The target was a DsrE family protein from Pseudonocardia, possibly a single domain of it. Its site combined helical and loop residues, with a hydrophobic patch bordered by charged and polar side chains.

Target sequence: MSSDRPVRVVVQHDTIDRDAVRAVTNLLRALPGARVRLVLHGPAVLTSRADLTELDDLPPEAEVVACRTALRDRGIDPADLRPDVGTVPSGVAEVVQLQHDGWSYLRV

The starting design was a 73-residue minibinder: SPPNLSAAAIIEEMFLLVLEIRSDYRRNGRMDSAKVERLRELYAEAIRRGLNDSDEAREALAAAREIFDEYDQ

Co-folded model of the target and the binder:
């Protein structure tokens, strides 16, 4: 039945000043078994670069995607992303689409 | 030399330097002095131009100040 689905949370992240990894870690501790998708856009897409370490401690069960529009605007080649980071055409559209699909929303 | 960088380019390079300095610190236990000095240069230029009128600009300035506070300990 639909009521036995795990909690699904889309986490919007658009800054480098807040610790998204800690927030996702704390979220998964508070809601065991939740499905979490971290959506990076704005300056936060810089953290998706393979040569940086901001996402090193992200829980492996969390899904992470970067906004392709933001990557393009900042000159980041998708080939230079961490292998654990996917992409979506538009971060804001992803956030809206997931909420339409019943995901809870959090911004960090 | 004084850069002919746009306001957006200054802010973008500041973001990247902050992230690179954090990465250096995580990997090596220290901050790269050349990157910190470049960040100071961009910060000083941003202050001189009054670049504090957007959320991104204020974010970049705050992040830079945290780097300087940590580096100067």
């Amino acid at each position: 039945m639909s009521s036995d689905r795990p909690v699904r949370v889309v986490v919007q992240h658009d800054t480098i000043d807040r610790d998204a990894v800690r927030a996702v870690t704390n979220l998964l501790r508070a809601l065991p078994g939740a499905r979490v998708r971290l959506v990076l856009h704005g300056p936060a897409v810089l953290t998706s670069r393979a040569d940086l370490t901001e996402l090193d401690d992200l829980p492996p069960e969390a899904e992470v995607v970067a906004c392709r529009t933001a990557l393009r605007d900042r000159g980041i080649d998708p080939a230079d992303l961490r292998p654990d980071v996917g992409t979506v055409p538009s971060g804001v559209a992803e956030v809206v689409q997931l909420q339409h699909d019943g995901w809870s929303y959090l911004r960090v | 030399s004084p850069p002919n960088l746009s306001a957006a380019a200054i802010i973008e390079e500041m973001f990247l330097l902050v992230l690179e300095i954090r990465s250096d610190y995580r990997r090596n236990g220290r901050m790269d002095s050349a990157k910190v000095e470049r960040l100071r240069e961009l910060y000083a230029e941003a202050i001189r131009r009054g670049l504090n009128d957007s959320d991104e600009a204020r974010e970049a300035l705050a992040a830079a100040r945290e780097i300087f506070d940590e580096y100067d300990q």

The binder's first helix lay across the patch formed by target Ile16, Pro43, Leu46, Thr47 and Leu52, while its third helix met the edge of the site. All structures and outcomes here were computed, so each verdict reflects a predicted interface rather than an assay. Each design was compared with the working design, the best so far, which only an improvement replaced.

According to the structural model, Ile21Ser left binding about the same. Neither side chain made steady contact from this spot on the first helix. Binder Glu20 gained a salt bridge to target Arg49, without evident benefit.

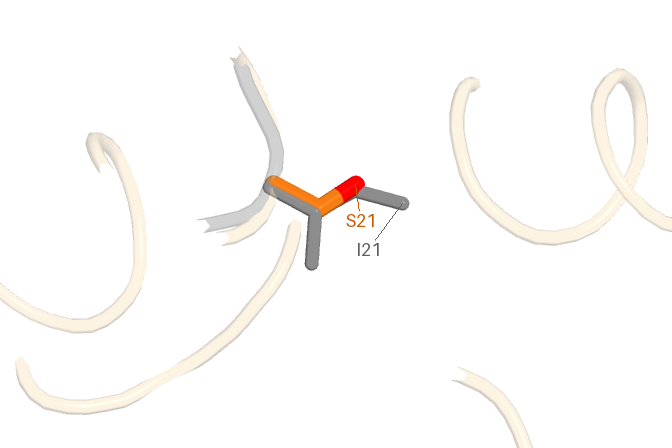
Ile21Ser, with no target residue near enough to draw; close-ups show the old side chain in gray, the new one in orange and target residues in blue. The close-ups each come from a single predicted structure, whose polar contacts are dashed; a bond that most other predictions lack is treated as absent in the text.

With Phe15Lys, predicted binding fell sharply. Phenylalanine had rested against target Ile16, Pro43 and Leu46, whereas lysine held no steady contact. The pose shifted, costing binder Val18 and Leu19 some packing and binder Glu12 its salt bridge to target Arg74. A charge was probably too costly to bury in this patch.

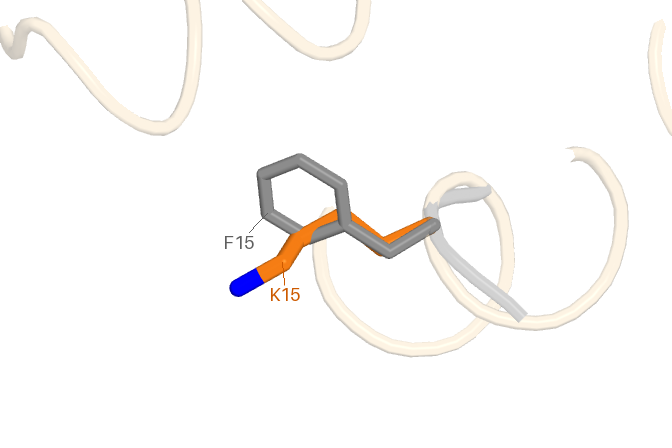
Phe15Lys, with the old binder laid onto the new pose and no target residue near enough to draw.

The Arg22Gln variant was predicted to be a much weaker binder than the working design. Arginine, on the first helix, had hydrogen-bonded to the backbone of target Ile16 and formed a salt bridge with target Glu54. The variant could not be placed reliably, plausibly because the shorter, neutral glutamine could not link those two loop segments.

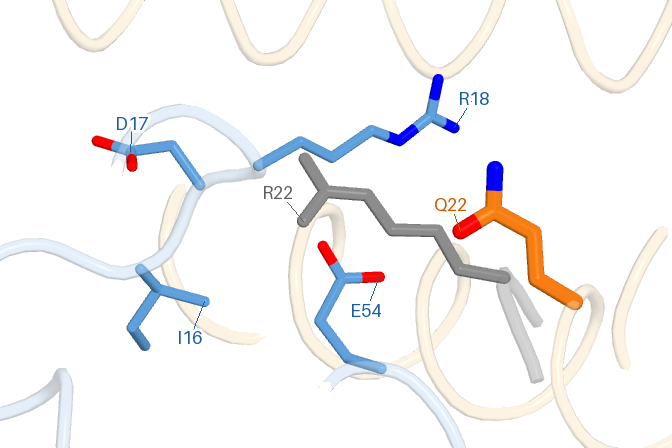
Arg22Gln, with target Ile16, Asp17, Arg18 and Glu54.

In the Leu16Met variant, the modelled association was about as strong as before. Leucine had only grazed target Leu46 and Arg49, and the more flexible methionine settled against both. Extra contact at this margin apparently counted for little.

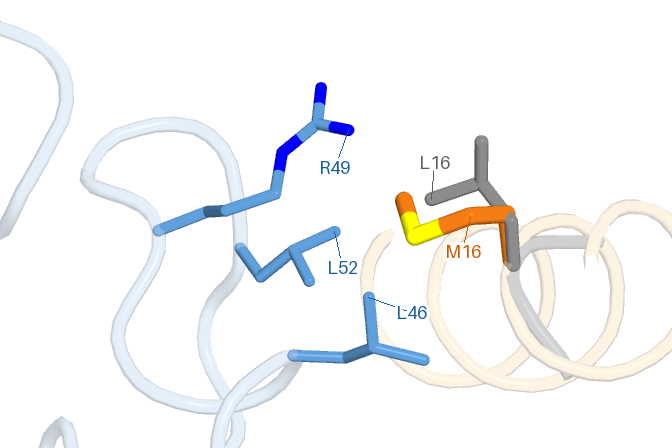
Leu16Met, with target Leu46, Arg49 and Leu52.

According to the model, Glu56Ile decreased binding. Isoleucine preserved the third helix's contact with target Pro43 but could not replace the salt bridge to target Arg74. Binder Phe15 also lost contact with target Leu46, and binder Glu59 its hydrogen bond to the target Ile16 backbone. The acid may have helped seat both helices.

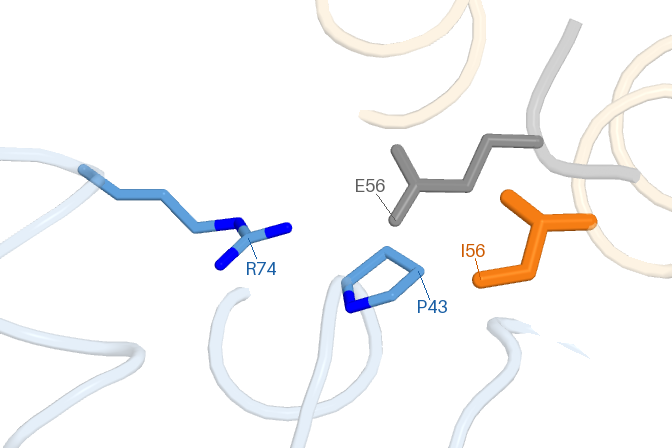
Glu56Ile, with target Pro43 and Arg74.

With Phe15Ile, predicted binding stayed put. Isoleucine kept the contact with target Ile16 but gave up Pro43 and Leu46. Set beside the lysine result, this suggested that hydrophobic character mattered more than the aromatic ring.

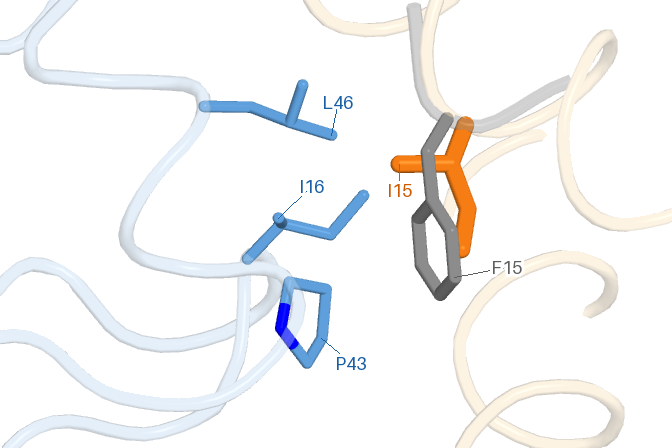
Phe15Ile, with target Ile16, Pro43 and Leu46.

The Phe15Val variant was also predicted to bind much like the working design. Valine touched only target Ile16, and several neighboring contacts lapsed, including the salt bridge from binder Glu12 to target Arg74. The contacts did not explain why these losses cost so little.

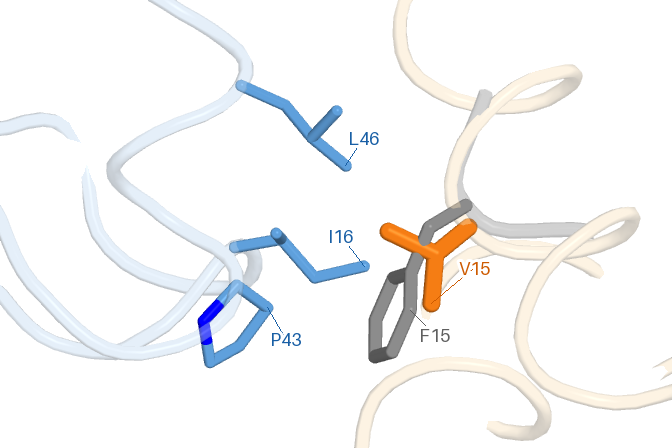
Phe15Val, with target Ile16, Pro43 and Leu46.

In the Asp55Ser variant, computed binding was essentially unchanged. This third-helix position made no lasting contact with either side chain, so its charge seemed dispensable.

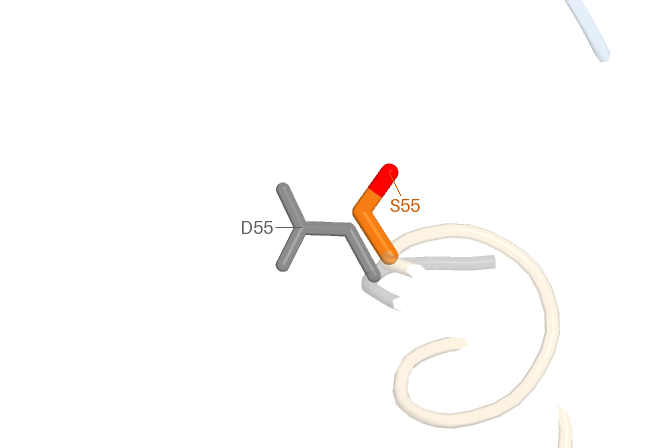
Asp55Ser, with no target residue near enough to draw.

The model indicated that Arg27Tyr greatly decreased binding. Arginine had reached from the first helix to hydrogen-bond with the backbone of target Asp51 and lie against Thr53; tyrosine did neither. Binder Arg26 also traded its bonds to target Thr53 and Glu54 for salt bridges to target Asp56 and Asp57. A rigid ring probably suited this polar loop poorly.

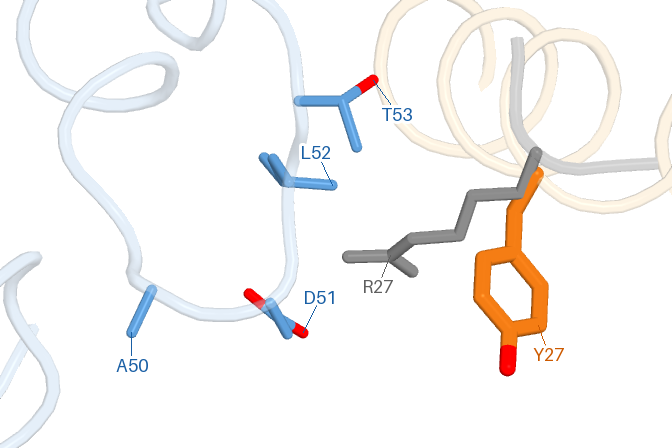
Arg27Tyr, with target Ala50, Asp51, Leu52 and Thr53.

With Arg22His, predicted binding dropped steeply. Histidine only brushed target Glu54, losing both the salt bridge and the hydrogen bond to the target Ile16 backbone. Binder Glu59 lost its bond to that backbone too. Like glutamine, histidine presumably lacked the reach and dependable positive charge needed here.

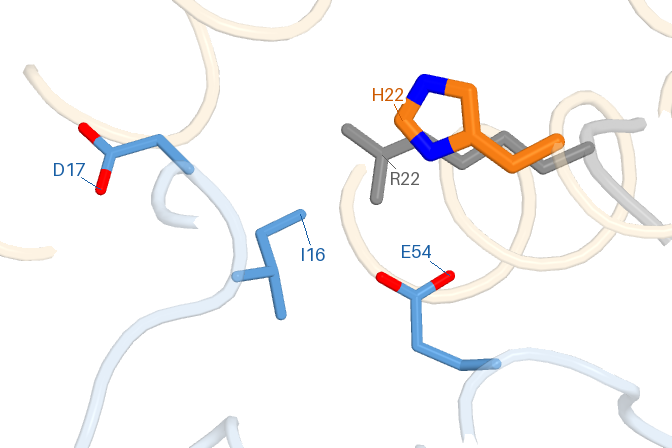
Arg22His, with target Ile16, Asp17 and Glu54.

The Glu12Leu variant was predicted to be a far weaker binder. The mutation removed a first-helix salt bridge to target Arg74, and no trustworthy arrangement of the complex emerged. That left it unclear whether the missing acid or the added leucine was responsible.

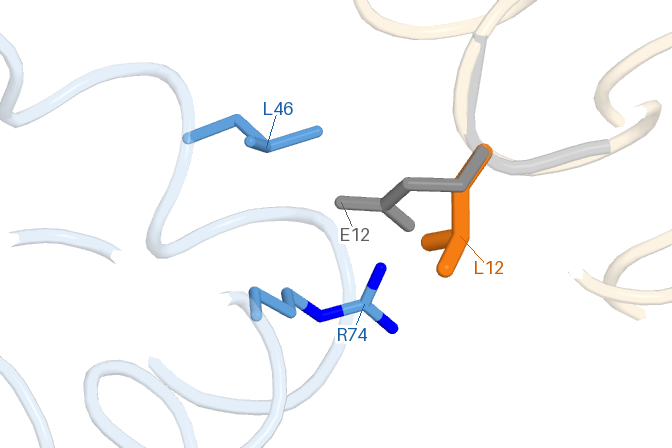
Glu12Leu, laid onto the earlier design's pose, with target Leu46 and Arg74.

In the Phe15Leu variant, the modelled association was stronger, and this became the working design. Leucine gave up target Pro43 but held both Ile16 and Leu46, whereas isoleucine and valine had held only Ile16. Branching farther from the backbone may have let it span the pair while fitting more easily than phenylalanine. Binder Arg26 also switched its salt bridge from target Glu54 to Asp57.

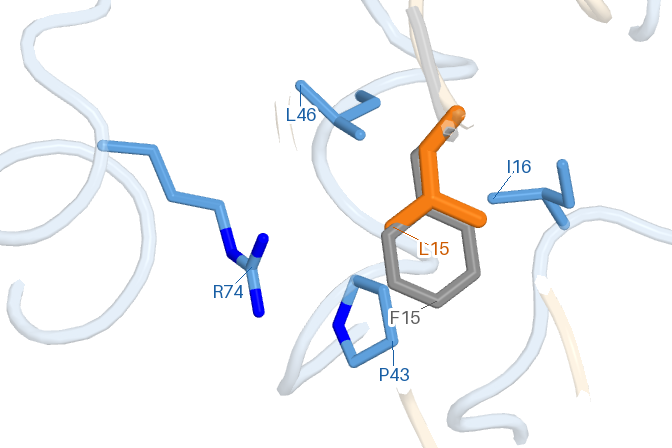
Phe15Leu, with target Ile16, Pro43, Leu46 and Arg74.

According to the model, Arg26Lys left binding largely unaffected. Lysine kept the salt bridge to target Asp57 and leaned on target Asp56 instead of Thr53. Either long, basic side chain seemed to suit this acidic stretch.

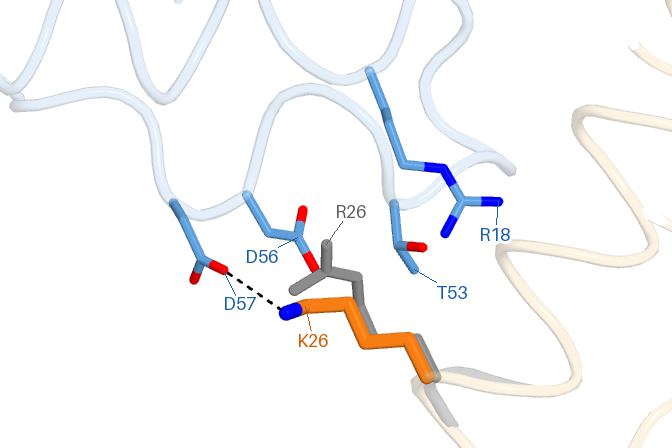
Arg26Lys, with target Arg18, Thr53, Asp56 and Asp57.

With Ser23Thr, predicted binding held steady. Serine, on the first helix, had touched target Leu52 and Thr53 and hydrogen-bonded to both the backbone and side chain of Thr53. Threonine retained the Leu52 contact and the backbone bond, which apparently sufficed.

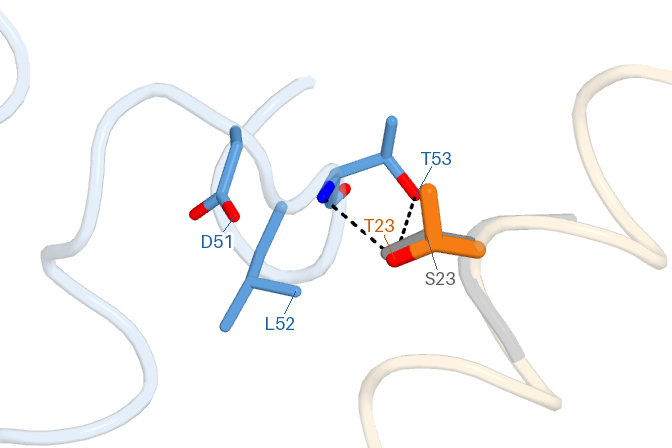
Ser23Thr, with target Asp51, Leu52 and Thr53.

The Arg27Lys variant was predicted to bind about as well as the working design. Lysine lost the hydrogen bond to the target Asp51 backbone but still lay against Thr53. Given the tyrosine result, a flexible, positive side chain appeared more important than that particular bond.

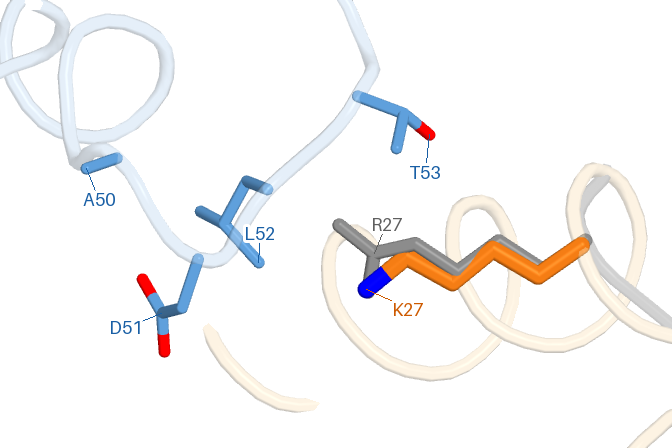
Arg27Lys, with target Ala50, Asp51, Leu52 and Thr53.

In the Glu12Tyr variant, computed binding was weaker. Tyrosine replaced the salt bridge to target Arg74 with packing against Leu46 and Arg74 and a hydrogen bond to the Arg74 backbone. These contacts evidently did not compensate, perhaps because the ring was too bulky. Binder Glu20 also came near the like charge of target Asp51.

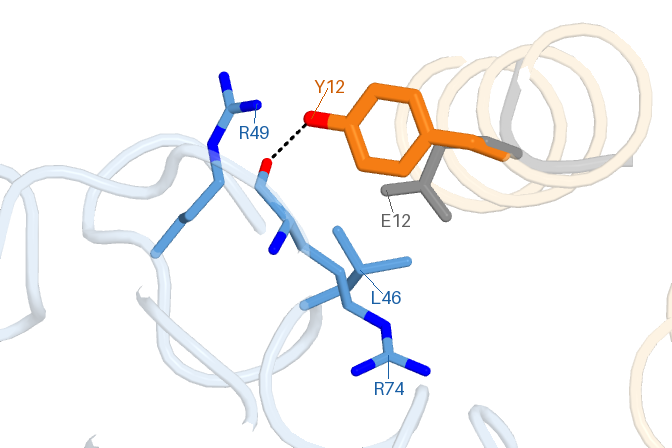
Glu12Tyr, with target Leu46, Arg49 and Arg74.

The model indicated that Glu12Thr increased binding, and it joined Phe15Leu in the working design. Threonine also gave up the salt bridge and nestled against target Leu46 and Arg74, so the acid was not essential. A compact, partly polar residue may have fitted this boundary better than tyrosine or leucine, although leucine had been tried before Phe15Leu was adopted. Binder Arg26 returned from target Asp57 to Glu54, and binder Glu20 paired with target Arg49 while approaching Asp51.

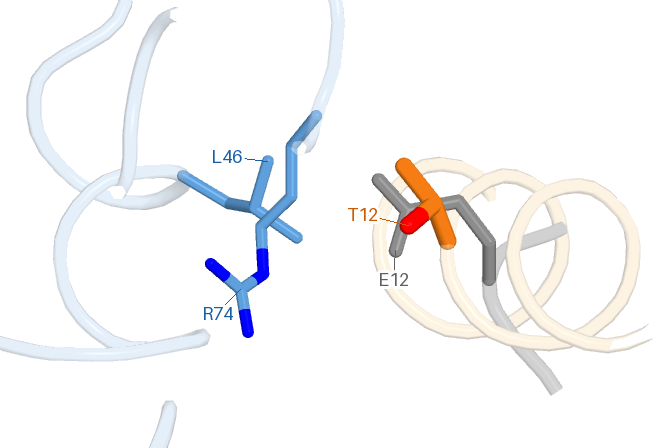
Glu12Thr, with target Leu46 and Arg74.

With Leu19Arg, predicted binding fell drastically. Leucine had sat at the center of the interface against target Ile16, Leu46, Thr47, Leu52 and Glu54. The variant had no dependable binding geometry, probably because a large, charged group could not be accommodated in that mostly nonpolar space.

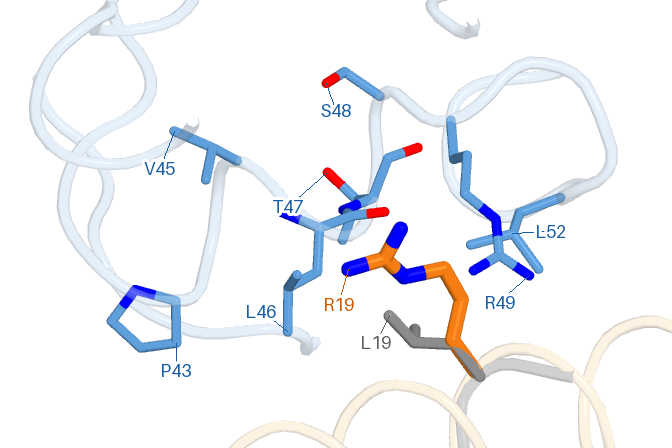
Leu19Arg, laid onto the earlier design's pose, with target residues including Pro43, Leu46, Thr47 and Leu52.

The Ser23Thr variant, now made with Thr12 present, was again predicted to bind like the working design. Threonine kept both hydrogen bonds and the packing with target Thr53 but lost Leu52, while binder Arg27 slipped off Thr53. Either small hydroxyl side chain seemed adequate, and serine stayed.

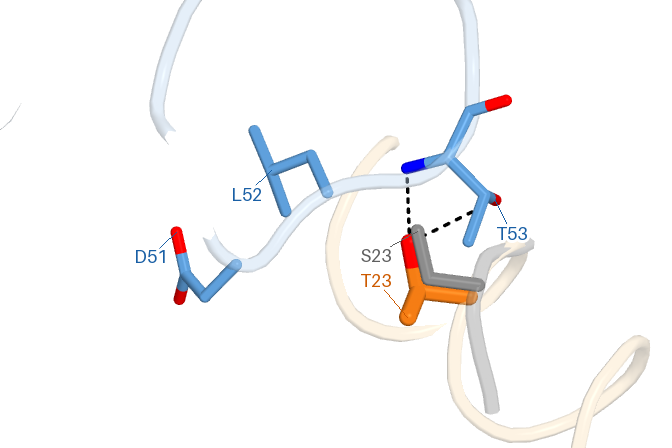
Ser23Thr, with target Asp51, Leu52 and Thr53.

The best design overall was Glu12Thr + Phe15Leu. It had a confidently modelled interface and was predicted to bind far better than the starting design.

Final sequence: SPPNLSAAAIITEMLLLVLEIRSDYRRNGRMDSAKVERLRELYAEAIRRGLNDSDEAREALAAAREIFDEYDQ

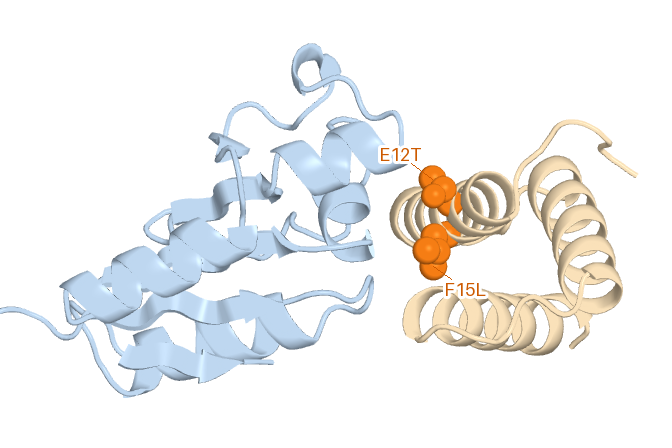
The final complex, with the target in pale blue, the binder in pale orange and the side chains that differ from the start as orange spheres.

Taken together, the predictions favored a first helix with a hydrophobic center and polar anchors. Binder Leu19 filled the patch among target Ile16, Leu46, Thr47 and Leu52, and position 15 needed a nonpolar side chain, with leucine the best tried. Binder Arg22 tied the target Ile16 backbone to Glu54, and neither replacement could stand in for it. Against the target loop from Asp51 to Asp57, the predictions favored serine or threonine at binder position 23 and arginine or lysine at 26 and 27. Near target Arg74, they preferred threonine at binder position 12 and glutamate at 56, while the mutations tried at 16, 21 and 55 made little difference. They argued against a positive charge at binder position 15 or 19, a shorter neutral residue at 22, tyrosine at 27, leucine or tyrosine at 12, and trading the acid at 56 for isoleucine.